A tyrosine on a loop, lying beside the edge of a β-strand, was the landmark of the site on this target, a bacterial GIY-YIG domain-containing protein. The binder was a helical miniprotein of 85 residues. Every structure and outcome described here came from computational prediction, not from measurement at the bench.

Target sequence: MGYVYILKDENHQFYIGSTINVENRFKAHLNKQTQTTSRMRDIKLVLKQEYPNIQIARLIERRLKKMKRKDYIEKIIEDGYIKMAY

Starting binder: DESRRLRRQAYEEALAGAAGHPRRRAVVRYVYEAFNRKFGDDRSRSPEELARELRNRMSNQLLALGDDETRAAIRRRVERVLARQ

Here is the predicted structure of the unmutated complex.
């Protein structure tokens, strides 16, 4: 299985990623957050979505990043689900 | 109905995971009921696809409980939906 995930920081900026293990990836992001040069502070996991495999999750990640639409990401988080077809 | 069975199974698993957490259980119940109203008769997707979507929606609404801004938005949406019934 693969996952798409979305993080939100204290400035309401979003990070979109994909992984086979969300817990491990989020822990890695938290470790980076403590670094002086980190751009994101007080990060929270605000969405996690399971897909049949990692290749599909990476496709969805790429599509979401390419759109560059903060309002669309906000709608996804409010809905609690990414509706994009694959 | 295989679709209804798989959705109920996903719901019961989510409820079990929220044992002892009244607010989490309420969110799981709300999402399950809202999902069934909107998609309960959807035949364009397999039973497995629908159950996966339900699991994702329940999980994500539970994540939102830890975010004050998102939690308020979820509460307002729940209230709006209930007001239409």
């Amino acid at each position: 299985m693969g996952y798409v995930y979305i993080l939100k920081d204290e400035n309401h900026q979003f990070y979109i990623g994909s992984t086979i293990n969300v817990e491990n990836r989020f822990k890695a992001h938290l470790n980076k957050q403590t670094q002086t040069t980190s751009r994101m502070r007080d990060i929270k996991l605000v969405l996690k979505q399971e897909y049949p495999n990692i290749q599909i999750a990476r496709l969805i990640e790429r599509r979401l990043k390419k759109m560059k639409r903060k309002d669309y990401i906000e709608k996804i988080i409010e809905d609690g689900y990414i509706k994009m077809a694959y | 109905d295989e679709s209804r069975r798989l959705r109920r199974q996903a719901y019961e698993e989510a409820l079990a995971g929220a044992a002892g957490h009244p607010r989490r259980r309420a969110v799981v119940r709300y999402v399950y009921e809202a999902f069934n109203r909107k998609f309960g008769d959807d035949r364009s997707r397999s039973p497995e696809e629908l159950a996966r979507e339900l699991r994702n929606r329940m999980s994500n609404q539970l994540l939102a409980l830890g975010d004050d801004e998102t939690r308020a938005a979820i509460r307002r949406r729940v209230e709006r939906v209930l007001a239409r019934q």

The binder met the target mainly through its third helix. Binder residues E53, N56 and R57 gathered around the tyrosine, Y81, while N56 and N60 made hydrogen bonds to the target's backbone. At one end of this stretch, binder R52 formed a salt bridge with target E50, and at the other, binder L63 rested against target L45 and L47. Each candidate was made from the best design so far, called the template, and judged against it.

The R80K candidate, set against the starting template, was predicted to be an equivalent binder. Neither arginine nor lysine at this position in the binder's fourth helix kept up a contact with the target, and the exchange preserved the positive charge. The template stayed as it was.

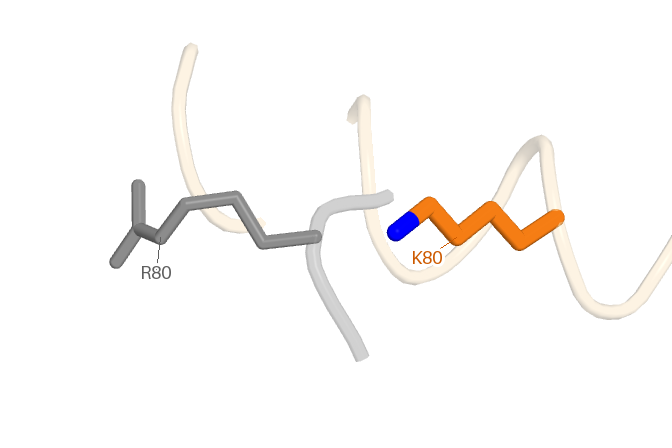
R80K, with the old binder laid onto the new pose, the old side chain gray and the new one orange; target residues, blue in the close-ups, are here too distant to be drawn. In every panel, a dashed line is a polar contact in that particular model; the text counts only contacts that most of the models share.

After E53Y, the binder showed a loss in predicted affinity. The glutamate had lain against target Y81, but the tyrosine variant could not be placed with confidence. Two aromatic rings can stack favorably, yet the result suggested that a bulky ring fitted poorly here. Glutamate was retained.

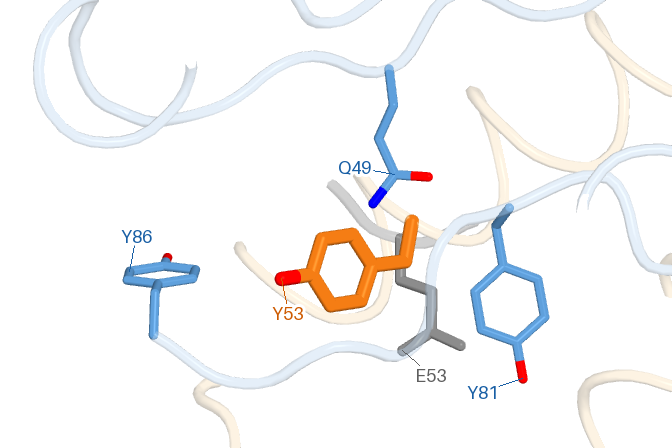
E53Y, shown with target Q49, Y81 and Y86.

With L63K, the modelled hold on the target loosened. Leucine had made a nonpolar contact with target L45 and L47, whereas lysine left the binding geometry uncertain. The cost of stripping water from a charged group beside two leucines offered a plausible reason, and the mutation was dropped.

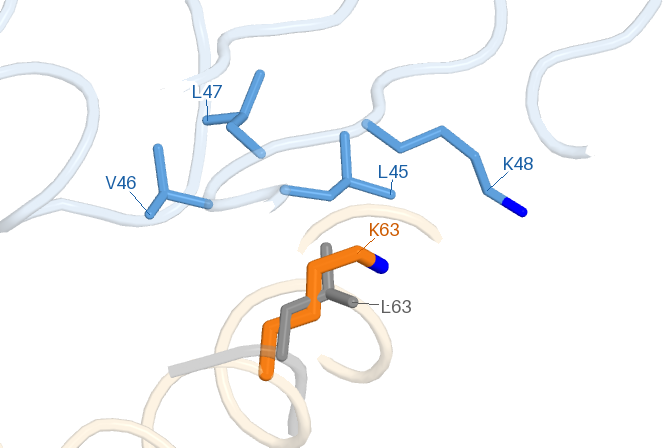
L63K beside target L45, V46, L47 and K48.

The E12A candidate was computed to be a stronger binder than the template, and replaced it. Position 12, in the binder's first helix, had no lasting contact with the target before or after. Elsewhere, a salt bridge between binder D67 and target K8 disappeared, so the contacts did not explain the gain. Alanine favors helices and may have steadied the fold.

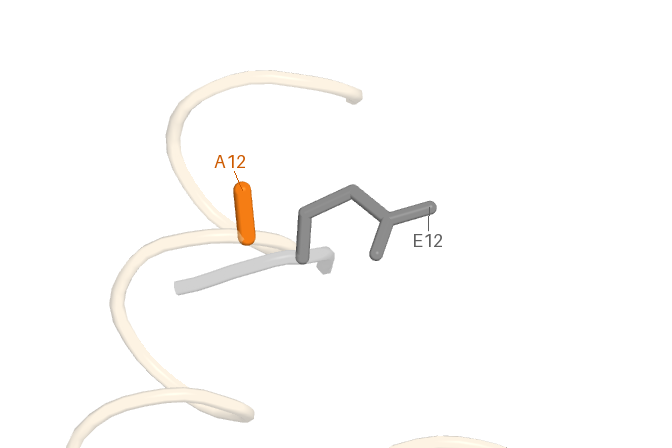
E12A, with no target residue near enough to be drawn.

N56S brought a gain in predicted affinity and was carried forward, making the template E12A+N56S. Asparagine had leaned on target Q49, E50 and Y81 and formed a hydrogen bond to the backbone of E50. Serine gave up the packing against E50 but preserved the rest. A small hydroxyl side chain thus appeared sufficient at this strand edge, although the contacts left open why it did better.

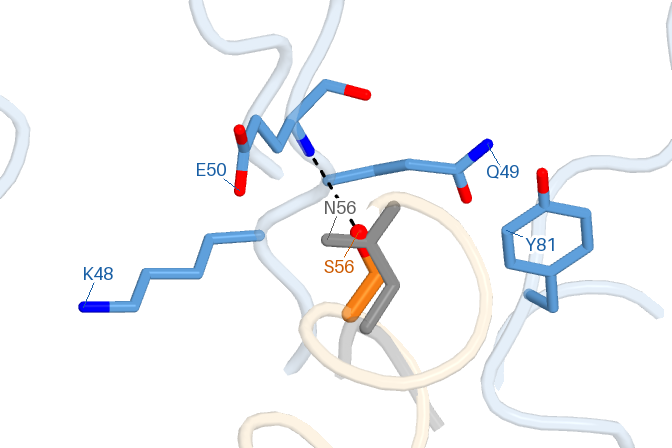
N56S among target K48, Q49, E50 and Y81.

With N60L, the binder's predicted grip loosened sharply, and the candidate was discarded. Asparagine had fitted against target L47 and G80 while hydrogen bonding to the backbone of K48 and G80, linking strand and loop. Leucine is similar in size but its side chain can make neither bond, which probably explained why no reliable binding arrangement emerged.

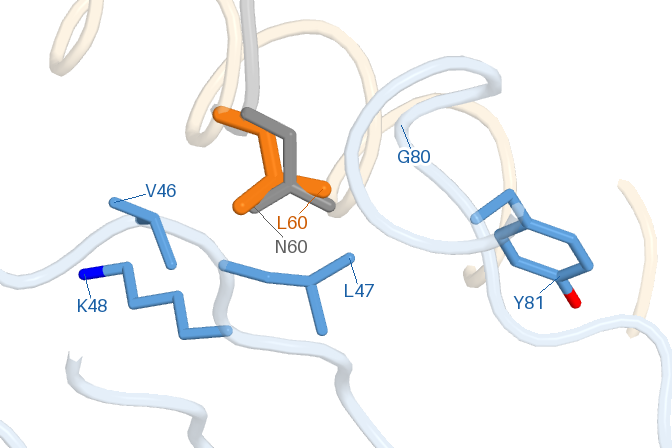
N60L laid onto the earlier design's pose, with target V46, L47, K48, G80 and Y81.

The R52W candidate was predicted to be a weaker binder than the template and was not kept. By this stage binder R52 stretched across target E50, Y51 and P52, and binder R55 supplied the salt bridge to E50. Tryptophan reached only E50, and the binder shifted, losing that bridge along with the contacts of S56 to target Q49 and the E50 backbone. Binder Q61 gained a hydrogen bond to the backbone of target E78, but binder K38 and R57 drew near the similarly charged target K83. The rigid indole seemed unable to follow the surface as arginine had.

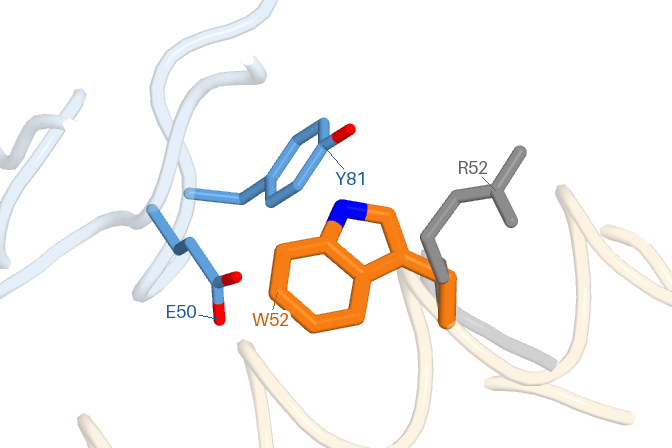
R52W with target E50 and Y81, the old binder laid onto the new pose.

After V27A, computed affinity rose, and the template became E12A+V27A+N56S. Neither residue at this position in the binder's second helix engaged the target consistently, so the interface gave no explanation. Exchanging a β-branched residue for alanine may have eased helix formation or packing within the binder.

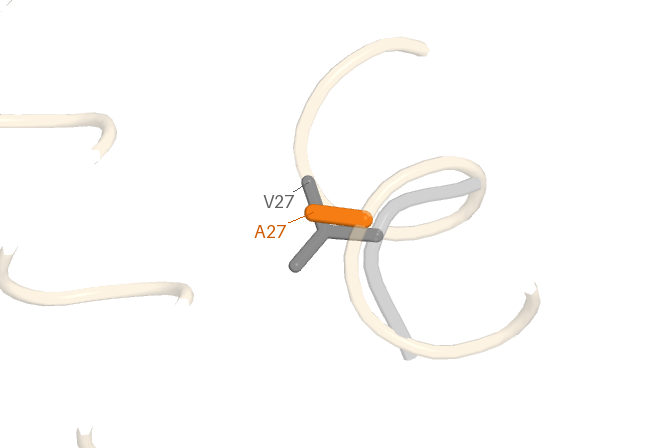
V27A, with no target residue within drawing distance.

With S56I, the modelled hold was essentially unchanged, and serine stayed. Isoleucine still touched target Q49 and Y81 but lost the hydrogen bond to the backbone of E50. As the binder moved, its R52 took up a bond to that backbone and surrendered its packing on E50, Y51 and P52. Position 56 therefore tolerated a larger, nonpolar residue, perhaps because a neighbor could compensate.

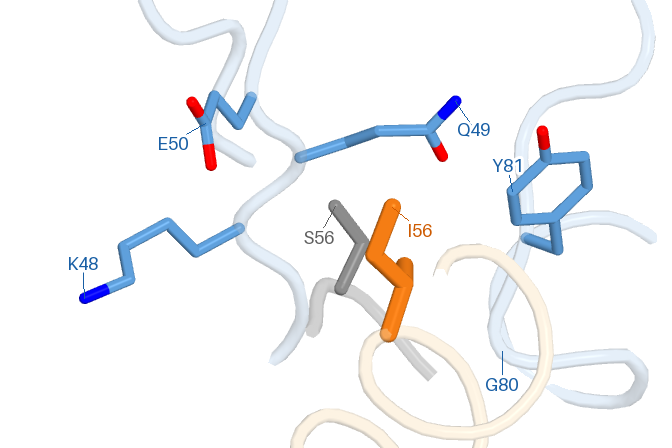
S56I surrounded by target K48, Q49, E50, G80 and Y81.

Set against the template, R55H was a far weaker binder in the prediction and was rejected. Arginine had reached from the third helix to pair with target E50, while histidine found no steady partner. Being shorter and mostly uncharged at neutral pH, it presumably could not stand in for the salt bridge.

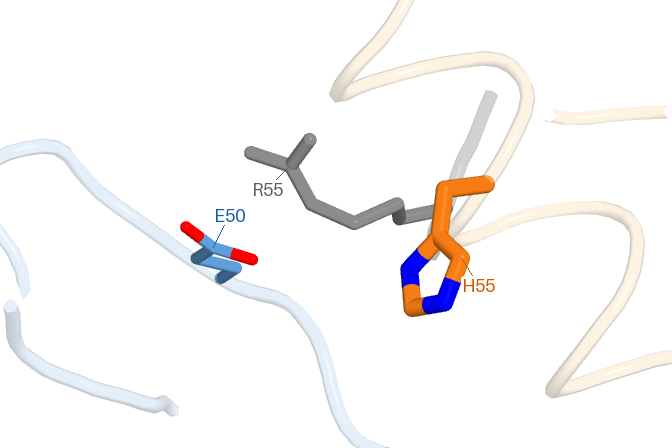
R55H and target E50.

S59D produced a large loss in expected affinity, so serine remained. This third-helix residue had only grazed target K48, and aspartate made no lasting contact at all, despite the lysine's opposite charge. The binder was displaced, separating its R52 from target Y51 and its R55 from target E50. A carboxylate may have been hard to accommodate so near the strand, where backbone oxygens would offer it no compensation for lost water.

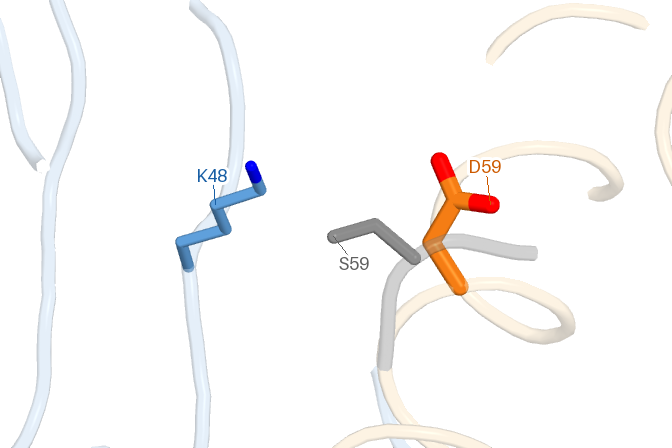
S59D and target K48.

With N60Y, the computed hold slackened greatly, and the template stood. Asparagine's bonds to the backbone of target K48 and G80 gave way to a complex with no dependable geometry. Tyrosine can form hydrogen bonds, but only at the far end of a large ring. Taken with the leucine result, this pointed to a need for a compact amide able both to donate and to accept.

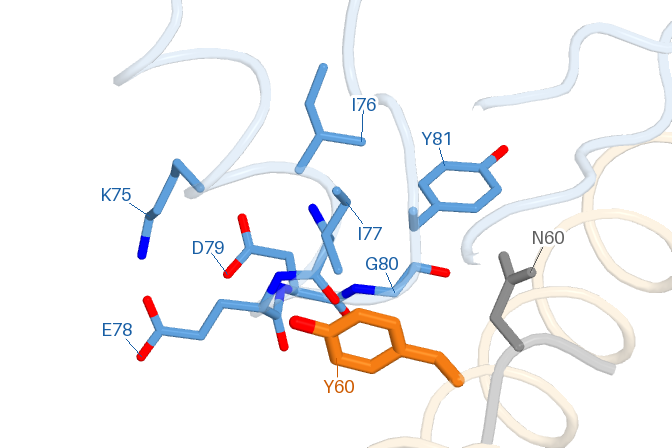
N60Y laid onto the earlier design's pose, with target residues K75 through Y81.

The L63I candidate was modelled as an equivalent binder, and leucine was left in place. Isoleucine covered the same target residues, L45, V46 and L47, as leucine did in this template. Alongside the lysine result, this suggested that nonpolar character mattered more here than the position of the branch.

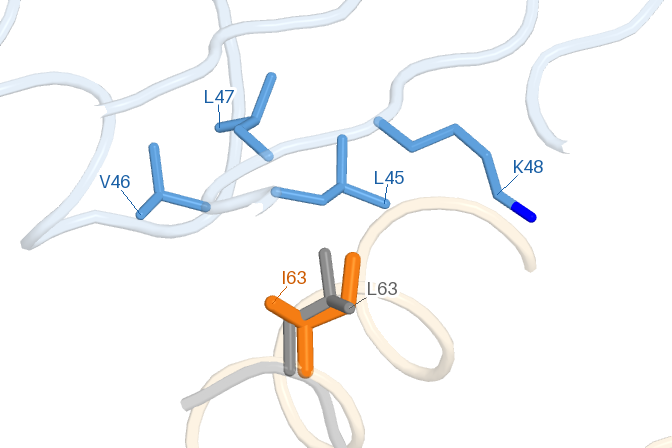
L63I next to target L45, V46, L47 and K48.

After E53Q, predicted affinity was about level with the template, which was retained. Glutamine kept the packing against target Y81 and added a hydrogen bond to it, while binder E69 gained a salt bridge with target K8 and a hydrogen bond to target H12. These additions brought no clear benefit. The charge at position 53 seemed dispensable, making bulk or shape the likelier trouble with tyrosine.

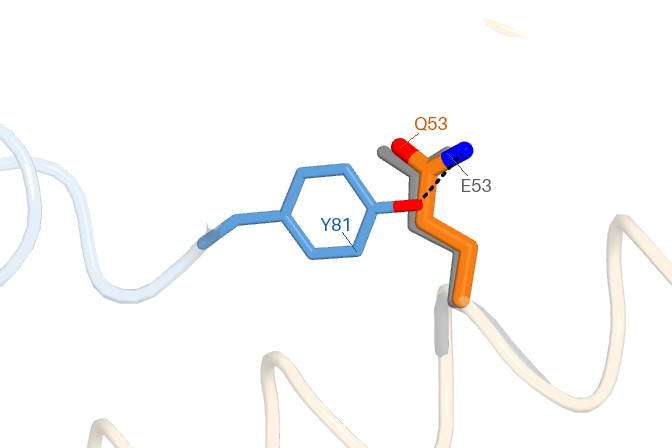
E53Q and target Y81.

With R55Q, the predicted hold loosened severely, and arginine was kept. Glutamine lost the salt bridge to target E50, and the binder moved, lifting its R52 off E50, Y51 and P52. New contacts from binder Q61 to the backbone of target E78, and from binder D67 to target K8, did not make up the difference. As with histidine, polarity appeared to be no substitute for arginine's charge and reach.

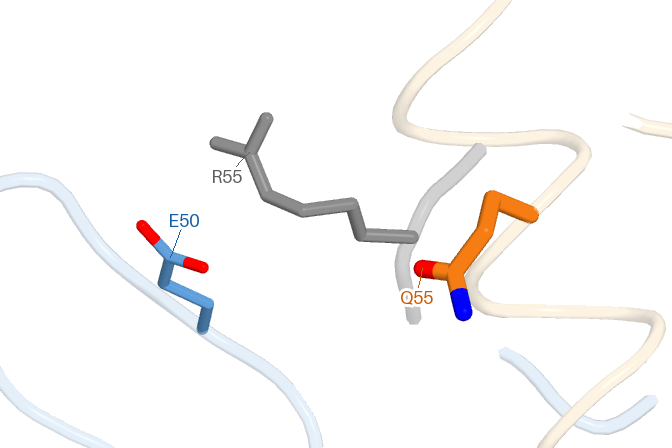
R55Q and target E50.

The R71E candidate was predicted to be a far stronger binder and became the template. Neither residue at this fourth-helix position held a contact with the target, but binder R84, farther along the helix, gained a salt bridge with target E78. The effect was apparently indirect. Reversing a charge may have relieved repulsion in this arginine-rich helix and helped it settle against the target.

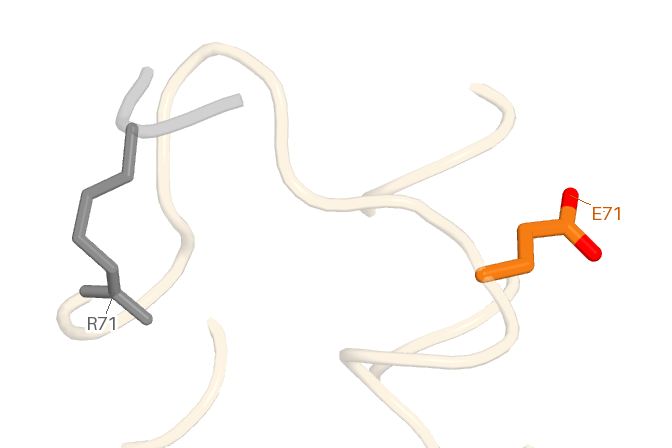
R71E, with the old binder laid onto the new pose and no target residue close enough to be drawn.

The best design overall was E12A+V27A+N56S+R71E, which had a confidently modelled interface and was predicted to bind far better than the starting design.

Final binder: DESRRLRRQAYAEALAGAAGHPRRRAAVRYVYEAFNRKFGDDRSRSPEELARELRSRMSNQLLALGDDETEAAIRRRVERVLARQ

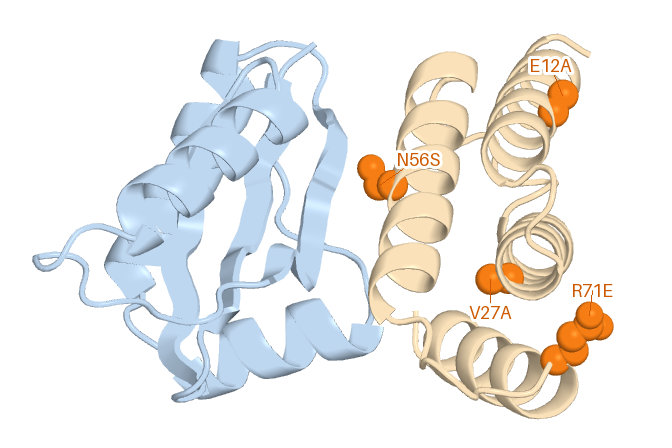
The whole final complex, with the target pale blue, the binder pale orange and the side chains that differ from the start as orange spheres.

For this target, the predictions favored a helix laid along the strand from L45 to Y51 and against the loop bearing Y81. Its most demanding positions were binder N60, a compact amide bonded to the backbone of target K48 and G80, and binder R55, a long cation paired with target E50. Binder position 63 called for an aliphatic side chain, either leucine or isoleucine, and position 52 did better with flexible arginine across target E50 to P52. Around target Y81, serine or isoleucine served at binder position 56 and glutamate or glutamine at 53, alongside the untested R57. In the fourth helix, binder V81 rested on target D79, and binder R84 paired with both E78 and D79.

The predictions disfavored bulky rings at binder positions 52, 53 and 60, leucine at 60, lysine at 63, aspartate at 59 and loss of the charge at 55. Away from the interface they favored alanine at 12 and 27 and glutamate at 71, so most of the retained mutations lay at positions with no steady contact with the target.